Reading an antibody interface with a Streptomyces acyl carrier protein

The site on this Streptomyces acyl carrier protein mixes acidic, basic and hydrophobic side chains across helices and loops. A binder must cover the nonpolar patches without stripping water from charges it cannot pair.

Target sequence: MRAEAAATIRAFLARRFPDETVEDGQDIFATGLATSLFTMELVRFVERTFGFEVPDRELQMSSFRSIDAMADLVVRMDTASATG

Starting antibody Fv: VH: QVQLVQSGGEVKKPGASVKVSCKASGYNVTILLISWVRQAPGQGLEWMGWINRLDNETNYEQKFQGRVTMTTDTSTGTAYMELRSLTSDDTAVYYCARAIRYDFGGIIGVLMRVWGQGTTVTVSS VL: DIQLTQSPDSLAVSLGERATINCKSSQSLFHEFLQQNLLAWYQQKPGQPPKLLIYWASSRESGVPDRFSGSGSGTDFTLTISSLQAEDVAVYYCQQAFSNPATFGGGTKVDIK

Predicted complex (target, then binder):
Amino acid sequence: MRAEAAATIRAFLARRFPDETVEDGQDIFATGLATSLFTMELVRFVERTFGFEVPDRELQMSSFRSIDAMADLVVRMDTASATG
Amino acid sequence: QVQLVQSGGEVKKPGASVKVSCKASGYNVTILLISWVRQAPGQGLEWMGWINRLDNETNYEQKFQGRVTMTTDTSTGTAYMELRSLTSDDTAVYYCARAIRYDFGGIIGVLMRVWGQGTTVTVSS
Amino acid sequence: DIQLTQSPDSLAVSLGERATINCKSSQSLFHEFLQQNLLAWYQQKPGQPPKLLIYWASSRESGVPDRFSGSGSGTDFTLTISSLQAEDVAVYYCQQAFSNPATFGGGTKVDIK
């Protein structure tokens, strides 16, 4: 699951930014790669690809900051309820 | 455990409709992408289509176009598949599955990752 | 539409021996952007829903025993059970995730000899 999510997100970024090498841990906001318009595309891509609505508590930079962060988000949404 | 829970089995007469429900259990988030697959007795798996709740986009296999309607209920997070004008050829177990969608360059593929328990629909007089 | 042809239709294998199942696609399943072959394998035990075993031709789903492995690329794919166990009696299906409509192979029934 996590490795699949990372590879899929990596492919999306590589298609969108073909001249860039984005490391899995690289902060895409700090380097200026992610604009506000692209961030909306990224959230939509994650939702449509992995088939879940990103909850409001996860609509923040830390959840989308890197390939690793987004892969972790996908795993959190797929494996456990946030409330018991 | 995360699971998809489907409605119970049904017996229908030819010409009737059936509506099968599918609800995610054990998730705290809304599951948006559900695929439907059926299996006639002793036969293989047949993909029927998928629905994306986020934008209400549907994609139906050509064989079912015009007879199938896939919907969701946003208030309960339940997905539905309705099949109309039933014949005995529609006797099958109907599965829902949480899908992963691959859309790169307009070519859309789907992987079924988590399956519901199945709903037996029997069409007989 | 992408057609998948599985062989054999049925297979009987002694406990602890190797079972090999083939799946052929009518066109390449290699996805240039993912750099992966988008073929999945499912196990369906009697009276149960299908269960995902292998995705992207060779990646094992979480919780799937190591004796299950997938291989192949392009149009030719193989599922291997390295040491058949009693609980592996099932029908196995390949499925292409490359393009809609999603399509399945006809299935391979694996039994104990």
């Amino acid at each position: 699951m996590r490795a699949e999510a990372a590879a899929t997100i990596r492919a999306f970024l590589a298609r969108r930014f073909p001249d860039e090498t984005v490391e899995d841990g690289q902060d895409i906001f700090a380097t200026g790669l992610a604009t506000s318009l692209f961030t909306m595309e990224l959230v939509r891509f994650v939702e449509r690809t992995f088939g879940f609505e990103v909850p409001d508590r996860e609509l923040q930079m830390s959840s989308f900051r890197s390939i690793d962060a987004m892969a972790d988000l996908v795993v959190r949404m797929d494996t456990a309820s946030a409330t018991g | 455990q995360v699971q998809l829970v489907q409605s119970g089995g049904e017996v229908k007469k030819p010409g009737a409709s059936v509506k099968v429900s599918c609800k995610a259990s054990g998730y705290n988030v809304t599951i948006l992408l559900i695929s439907w697959v059926r299996q006639a007795p002793g036969q293989g798996l047949e993909w029927m289509g998928w629905i994306n709740r986020l934008d209400n986009e549907t994609n139906y296999e050509q064989k079912f176009q015009g007879r199938v309607t896939m919907t969701t209920d946003t208030s309960t997070g339940t997905a539905y598949m309705e099949l109309r004008s039933l014949t005995s050829d529609d006797t099958a177990v109907y599965y829902c599955a949480r899908a992963i969608r691959y859309d790169f360059g307009g070519i859309i593929g789907v992987l079924m990752r988590v399956w519901g328990q199945g709903t037996t629909v029997t069409v007989s007089s | 539409d992408i057609q998948l042809t599985q062989s054999p239709d049925s297979l009987a294998v002694s406990l602890g021996e190797r079972a090999t199942i083939n799946c052929k696609s009518s066109q390449s399943l290699f996805h240039e952007f993912l750099q992966q072959n988008l073929l999945a394998w499912y196990q369906q035990k009697p009276g149960q829903p299908p269960k995902l075993l292998i995705y992207w031709a060779s990646s094992r789903e979480s919780g799937v025993p190591d004796r299950f492995s997938g291989s192949g690329s392009g149009t030719d794919f193989t599922l291997t059970i390295s040491s058949l166990q009693a609980e592996d009696v099932a029908v196995y299906y390949c499925q292409q995730a490359f393009s809609n409509p999603a399509t399945f192979g006809g299935g391979t029934k694996v039994d104990i000899k």

Every structure and outcome here reflects a computed view of the interface, not a laboratory measurement. H: and L: mark the antibody's heavy and light chains, each numbered sequentially, and unprefixed residues belong to the target. Each design is built on, and compared with, the best so far, called the template.

1. Q: The starting template has no reliable pose, so its contacts are unknown. What follows from changing L: phenylalanine 33 to aspartate, in CDR-L1?

A: Predicted affinity increases greatly, and this design becomes the template. L:Asp33 forms a salt bridge with Arg15, which probably helps fix the antibody in one orientation.

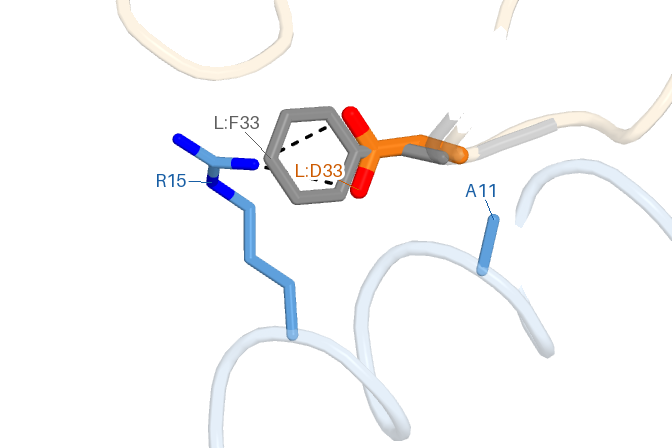
L: phenylalanine 33 to aspartate near Ala11 and Arg15, with the old side chain gray, the new one orange and target residues blue. The close-ups each come from a single predicted structure, whose polar contacts are dashed; only those that persist from model to model count as bonds in the text.

2. Q: H:Asp103, in CDR-H3, has no consistent contact with the target. What does H: aspartate 103 to tyrosine do?

A: The modelled interaction gets much weaker, and the template stays. The tyrosine finds no lasting partner either, so the contacts do not explain the loss.

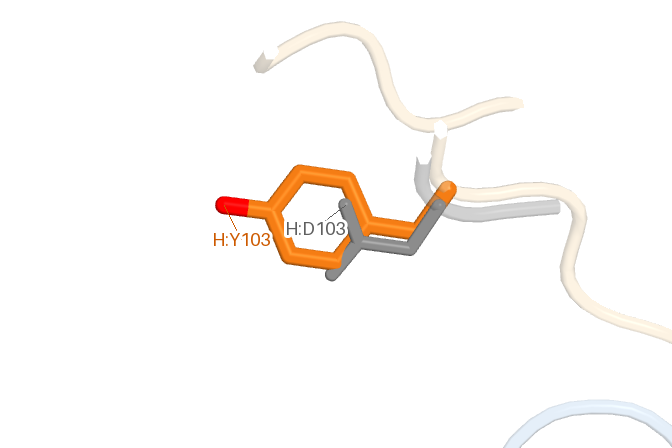
H: aspartate 103 to tyrosine, with no target residue near enough to draw.

3. Q: H:Thr30, in CDR-H1, shares a backbone hydrogen bond with Glu53, while H:Asp103 lacks a steady partner. How does H: threonine 30 to asparagine fare alongside H: aspartate 103 to tyrosine?

A: The predicted effect is strongly negative, and no reliable pose emerges. The tyrosine is already costly alone on this template, so the asparagine's share is unclear.

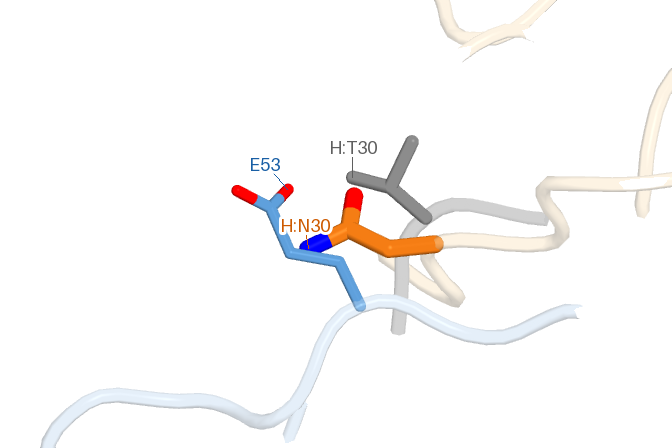
H: threonine 30 to asparagine beside Glu53.

4. Q: L:Asp33 pairs with Arg15. What happens on changing L: aspartate 33 to leucine?

A: Predicted affinity decreases sharply. Leucine rests against Arg15 but cannot balance its charge. The backbones of H:Phe104 and H:Gly105 gain hydrogen bonds to Arg15, and H:Leu54 meets Arg48, yet these apparently cannot replace the salt bridge.

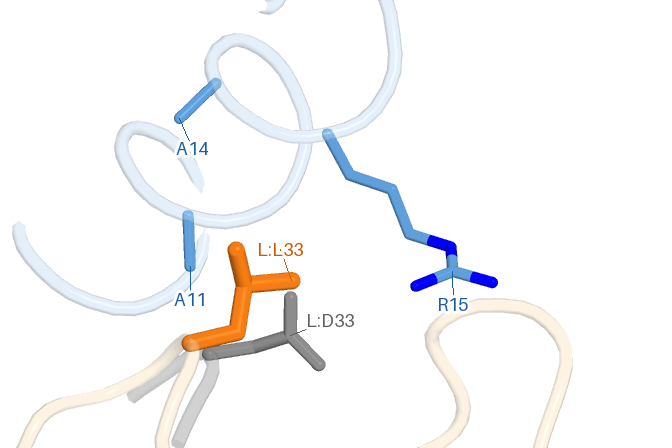
L: aspartate 33 to leucine near Ala11, Ala14 and Arg15.

5. Q: H:Leu32, in CDR-H1, lies against Gly51, Phe52 and Glu53 and bonds backbone to backbone with Gly51; H:Asp103 has no stable contact. What comes of H: leucine 32 to proline with H: aspartate 103 to tyrosine?

A: The modelled interface deteriorates badly, leaving no trustworthy pose. Proline lacks a backbone NH and could disrupt the pairing with Gly51, but the tyrosine alone might account for the loss.

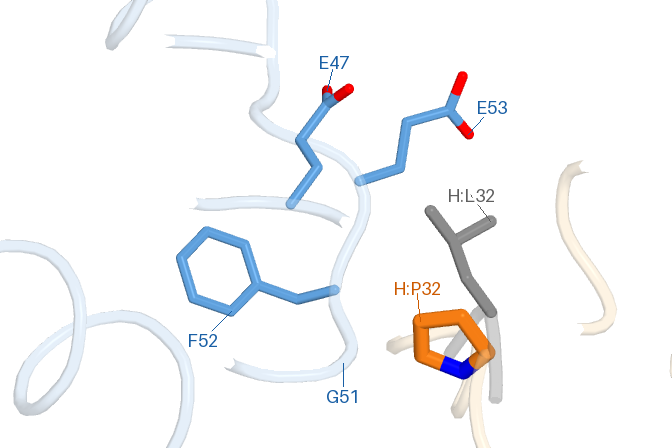
H: leucine 32 to proline near Glu47, Gly51, Phe52 and Glu53.

6. Q: In CDR-H3, H:Ile100 touches Thr49 and Phe50. H:Arg101 shares a backbone hydrogen bond with Thr49 and sits near the like-charged Arg48. H:Phe104 contacts Thr8, Ala11, Phe12 and Phe45. What is the effect of H: isoleucine 100 to threonine, H: arginine 101 to methionine and H: phenylalanine 104 to leucine?

A: The modelled interaction gets stronger, and all three changes enter the template. H:Met101 keeps the backbone bond and lies along Arg48, H:Thr100 retains Thr49, and H:Leu104 retains Phe12 and Phe45. H:Tyr27 and H:Ile31 reach Phe52 and H:Leu32 reaches Glu47, while H:Asp55 loses its salt bridge with Arg48. Relief of charge repulsion is a plausible reason, though no change is isolated.

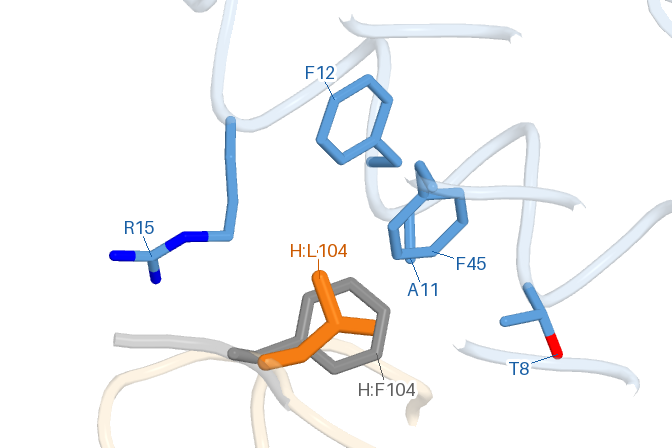
H: phenylalanine 104 to leucine among Thr8, Ala11, Phe12, Arg15 and Phe45.

7. Q: H:Tyr102, in CDR-H3, hydrogen-bonds to Glu4. How does H: tyrosine 102 to leucine compare?

A: Predicted affinity decreases, so the template is kept. Leucine only grazes Thr8 and has no hydroxyl to offer Glu4, the likely cause. Nearby, H:Thr100 shifts from Thr49 to Phe50 and H:Leu104 leaves Phe45; new contacts from H:Tyr27 and H:Arg98 do not appear to compensate.

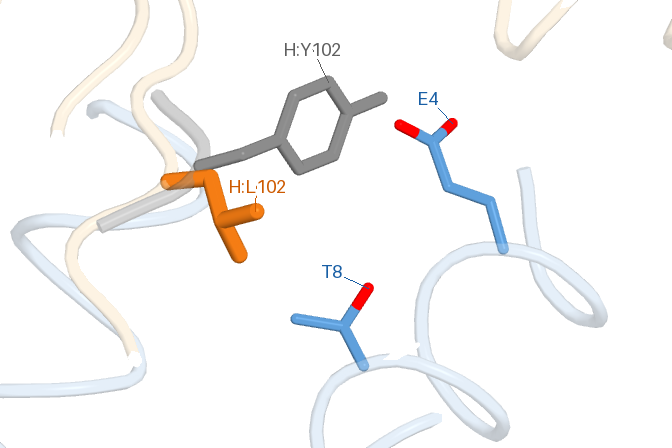
H: tyrosine 102 to leucine near Glu4 and Thr8.

8. Q: H:Thr30 bonds to Glu53 backbone to backbone. What does H: threonine 30 to asparagine do by itself?

A: It is predicted to weaken binding. The backbone bond survives, asparagine adds a hydrogen bond to Glu53, and H:Arg53 gains a salt bridge to it. However, H:Tyr27 leaves Phe52, and H:Val29 leaves Pro55 and Met77. The lost packing may outweigh the polar gains.

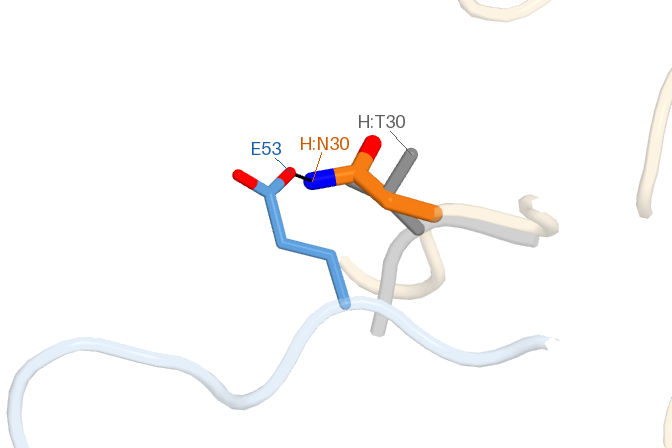
H: threonine 30 to asparagine next to Glu53.

9. Q: H:Ile31, in CDR-H1, rests on Phe52, and the framework residue L:Tyr55 on Glu4. What results from H: isoleucine 31 to methionine plus L: tyrosine 55 to phenylalanine?

A: The modelled interaction becomes far weaker. L:Phe55 still touches Glu4, but H:Met31 merely brushes Gly51. H:Tyr27 and H:Val29 also lose Phe52, and H:Val29 loses Pro55. Uncovering Phe52 seems the likelier cause, although the missing hydroxyl may contribute.

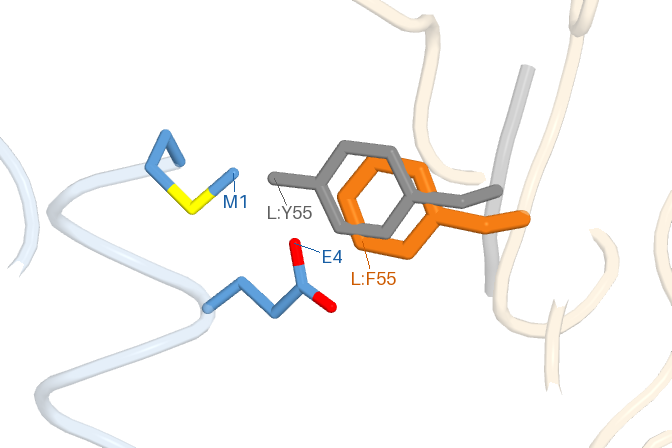
L: tyrosine 55 to phenylalanine near Met1 and Glu4.

10. Q: H:Ile108, in CDR-H3, skims Arg48, and L:Tyr55 lies against Glu4. What about H: isoleucine 108 to valine with L: tyrosine 55 to arginine?

A: Predicted affinity decreases steeply, and the pose becomes uncertain. Arginine might suit Glu4 by charge, but it gives up a flat aromatic surface. Either change could be responsible.

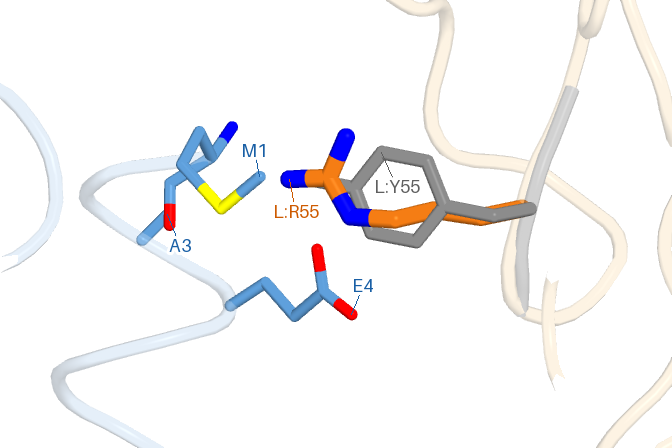
L: tyrosine 55 to arginine, overlaid on the template's pose, near Met1, Ala3 and Glu4.

11. Q: H:Asn52, in CDR-H2, only just reaches Arg48, with which H:Asp103 forms a salt bridge in this template. What follows from H: asparagine 52 to glutamine and H: aspartate 103 to tyrosine?

A: The modelled interface improves, and both changes are carried forward. H:Gln52 remains peripheral, while H:Tyr103 settles against Phe45 and Arg48. H:Leu54 gains Arg48, H:Leu104 gains Ala11, and H:Val2 bonds backbone to backbone with Asp78. H:Tyr27 loses Phe52, and H:Val29 loses Pro55 and Met77. The tyrosine finds packing it lacks in design 2, perhaps because of the altered CDR-H3 or the glutamine.

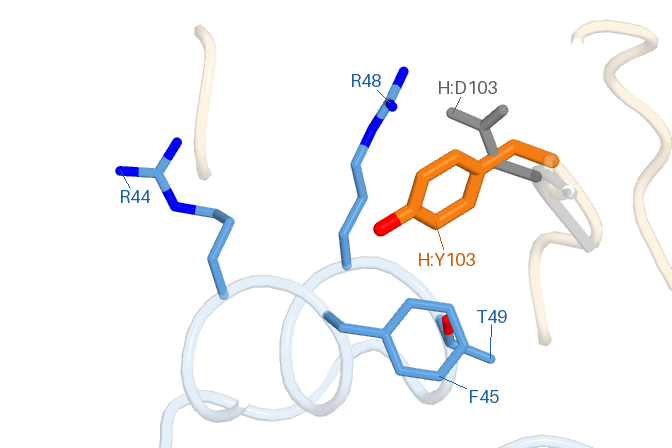
H: aspartate 103 to tyrosine near Arg44, Phe45, Arg48 and Thr49.

12. Q: H:Leu32 touches Glu47, Gly51, Phe52 and Glu53, with a backbone bond to Gly51. H:Leu54, in CDR-H2, lies against Arg44 and Arg48. How do H: leucine 32 to phenylalanine and H: leucine 54 to serine fare?

A: The predicted effect is heavily negative, and the template stands. H:Phe32 keeps the old contacts and adds Arg48, and H:Arg53 pairs with Glu53, but H:Ser54 holds no steady contact. Serine is probably too small to cover the arginines' nonpolar stems, though crowding by phenylalanine is also possible.

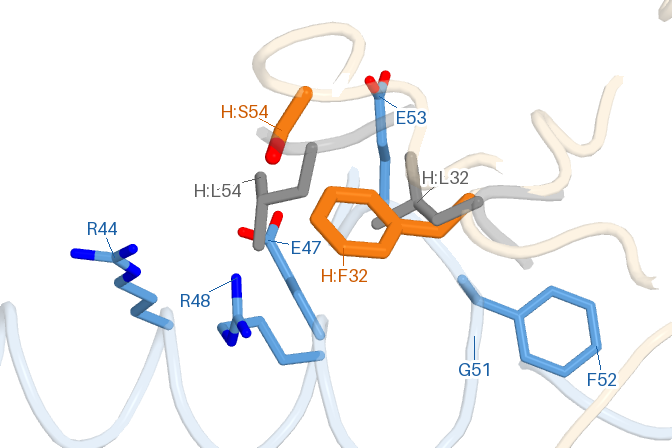
H: leucine 32 to phenylalanine and H: leucine 54 to serine near Arg44, Glu47, Arg48, Gly51, Phe52 and Glu53.

13. Q: L:Asp33 rests against Arg15 and forms a salt bridge with it. What does L: aspartate 33 to lysine do?

A: It is predicted to weaken binding severely, and no dependable pose remains. Lysine presumably turns attraction to Arg15 into repulsion.

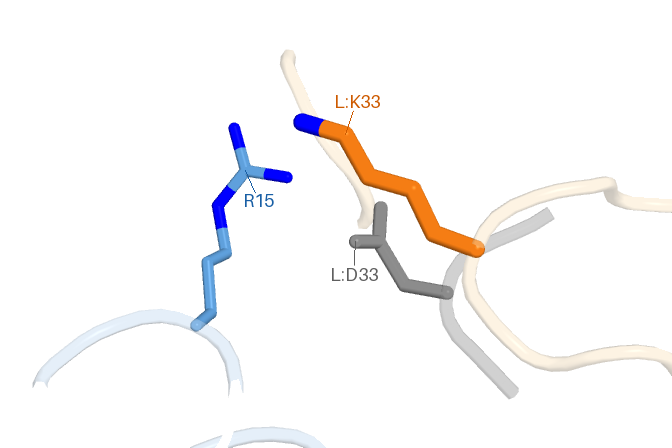
L: aspartate 33 to lysine, overlaid on the template's pose, beside Arg15.

14. Q: H:Val29 contacts Phe52, and H:Ala99 lightly touches Thr49, Phe50 and Gly51. H:Met101 lies along Arg48 and shares a backbone bond with Thr49. What comes of H: valine 29 to tyrosine, H: alanine 99 to tyrosine and H: methionine 101 to aspartate?

A: The modelled interface deteriorates greatly, with no convincing pose. The tyrosines may overfill spaces held by small residues, and aspartate sacrifices methionine's nonpolar surface, but these effects cannot be separated.

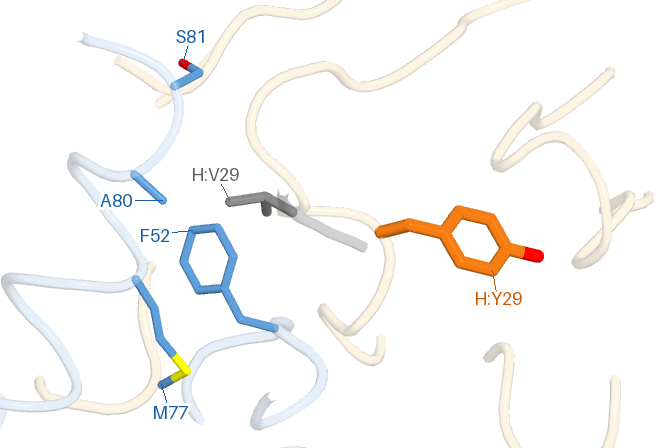
H: valine 29 to tyrosine, overlaid on the template's pose, near Phe52, Met77, Ala80 and Ser81.

15. Q: H:Gln52 grazes Arg48, H:Tyr103 contacts Phe45 and Arg48, and L:Asp33 pairs with Arg15. What happens with H: glutamine 52 to asparagine, H: tyrosine 103 to aspartate and L: aspartate 33 to phenylalanine?

A: Predicted affinity decreases by a wide margin. H:Asn52 stays peripheral, H:Asp103 regains its salt bridge with Arg48, and L:Phe33 touches Arg15 without pairing its charge. CDR-H1 gains packing, but H:Val2 loses Asp78 and H:Leu104 loses Ala11. This design differs from design 6 only at L:33 and falls below it, again suggesting that Arg15 needs an acidic partner.

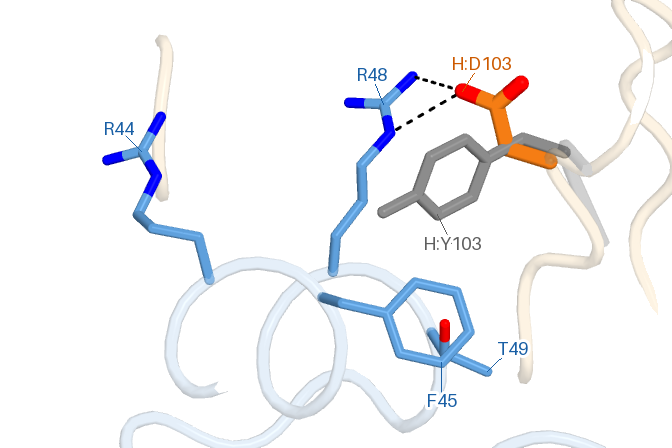
H: tyrosine 103 to aspartate near Arg44, Phe45, Arg48 and Thr49.

16. Q: H:Leu32 contacts Glu47 and Gly51 through Glu53, H:Thr100 touches Thr49, and H:Met101 touches Arg48. H:Leu32 and H:Met101 also make backbone bonds, to Gly51 and Thr49 respectively. What is the effect of H: leucine 32 to proline, H: threonine 100 to isoleucine and H: methionine 101 to isoleucine?

A: The modelled interaction gets far weaker, and no clear pose is found. Proline may disturb the backbone pairing, as suspected in design 5, but the isoleucines could share the blame.

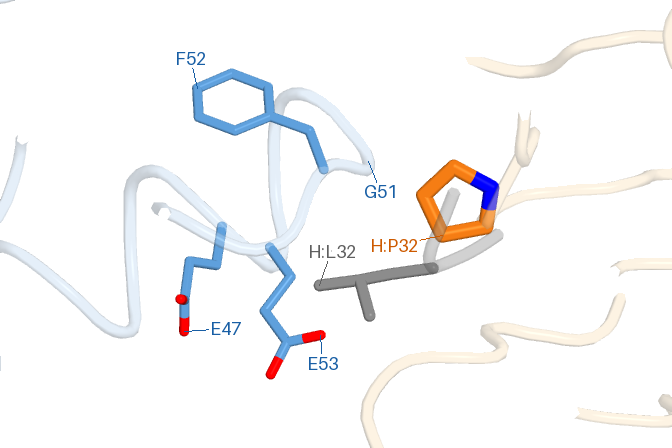
H: leucine 32 to proline beside Glu47, Gly51, Phe52 and Glu53.

17. Q: H:Gly26, in CDR-H1, makes no persistent target contact. What does H: glycine 26 to serine do?

A: The predicted effect is strongly negative. Serine also stays clear of the target, and H:Met101 loses its packing with Arg48. The contacts explain little; the loop may need a backbone shape that glycine adopts more easily.

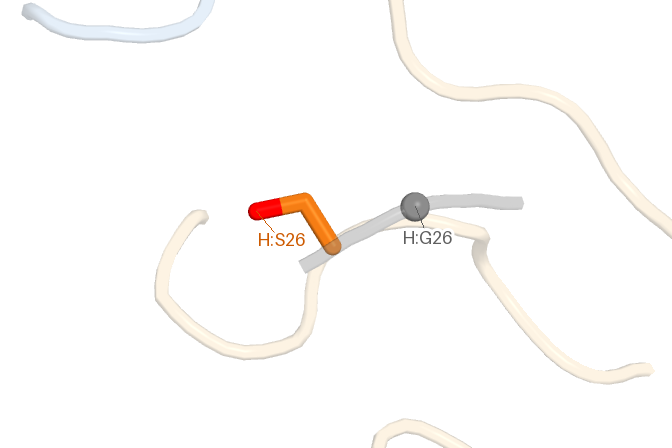
H: glycine 26 to serine, with the old binder overlaid on the new pose and no target residue near enough to draw.

18. Q: H:Arg113, in CDR-H3, touches Met1 and forms a salt bridge with Glu4. How does H: arginine 113 to glutamine fare?

A: Predicted affinity decreases sharply, and the pose is no longer reliable. Shorter and uncharged, glutamine cannot form the salt bridge, which likely explains the loss.

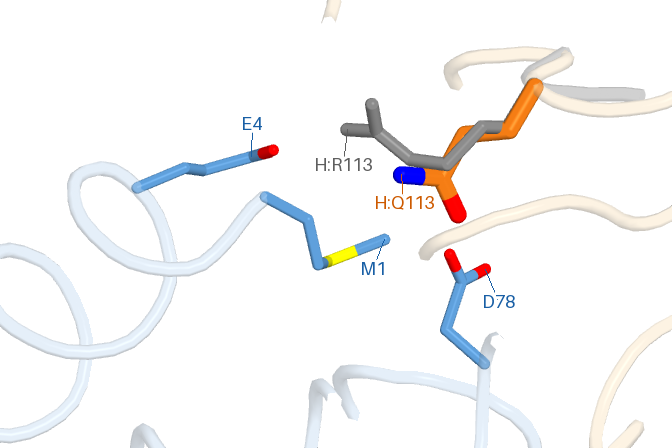
H: arginine 113 to glutamine, overlaid on the template's pose, near Met1, Glu4 and Asp78.

Design 11 is the best overall, with a confidently modelled interface and far higher predicted affinity than the start. It carries L:Asp33, H:Gln52, H:Thr100, H:Met101, H:Tyr103 and H:Leu104.

Final sequence: VH: QVQLVQSGGEVKKPGASVKVSCKASGYNVTILLISWVRQAPGQGLEWMGWIQRLDNETNYEQKFQGRVTMTTDTSTGTAYMELRSLTSDDTAVYYCARATMYYLGGIIGVLMRVWGQGTTVTVSS VL: DIQLTQSPDSLAVSLGERATINCKSSQSLFHEDLQQNLLAWYQQKPGQPPKLLIYWASSRESGVPDRFSGSGSGTDFTLTISSLQAEDVAVYYCQQAFSNPATFGGGTKVDIK

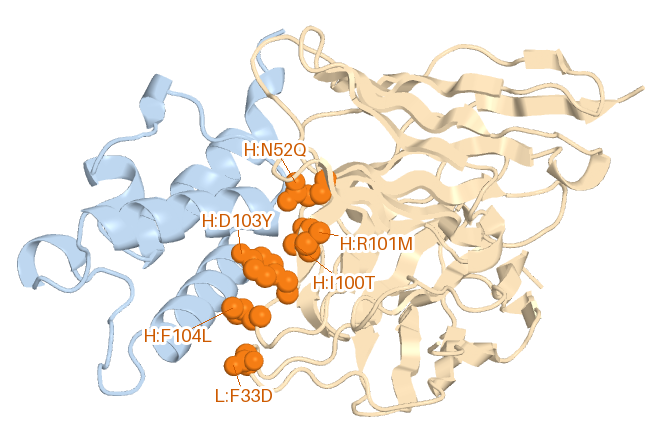
The whole final complex, with the target pale blue, the binder pale orange and side chains that differ from the start as orange spheres.

The predictions most clearly favor an acid at L:33 for Arg15, and arginine at H:113 with a hydrogen-bonding tyrosine at H:102 for Glu4. L:Tyr55 and L:Trp56 add aromatic packing against Glu4. The final model also pairs H:Glu57 with Arg48 and H:Arg98 with Asp78, though neither is tested.

Evidence mostly from combined changes favors modest hydrophobic side chains around Phe52, namely H:Val29, H:Ile31 and H:Leu32, with backbone bonds from H:Thr30, H:Leu32 and H:Met101 to Glu53, Gly51 and Thr49. Arg48 appears to welcome uncharged packing from H:Leu54, H:Met101 and H:Tyr103, although that tyrosine suits only the later background. H:Leu104 covers Ala11 and Phe12.

The predictions disfavor hydrophobic or positive residues at L:33, removing Glu4's polar partners, asparagine at H:30 and serine at H:26. Less certainly, they advise against proline at H:32, serine at H:54, bulky rings at H:29 and H:99, and a positive charge at H:101 beside Arg48.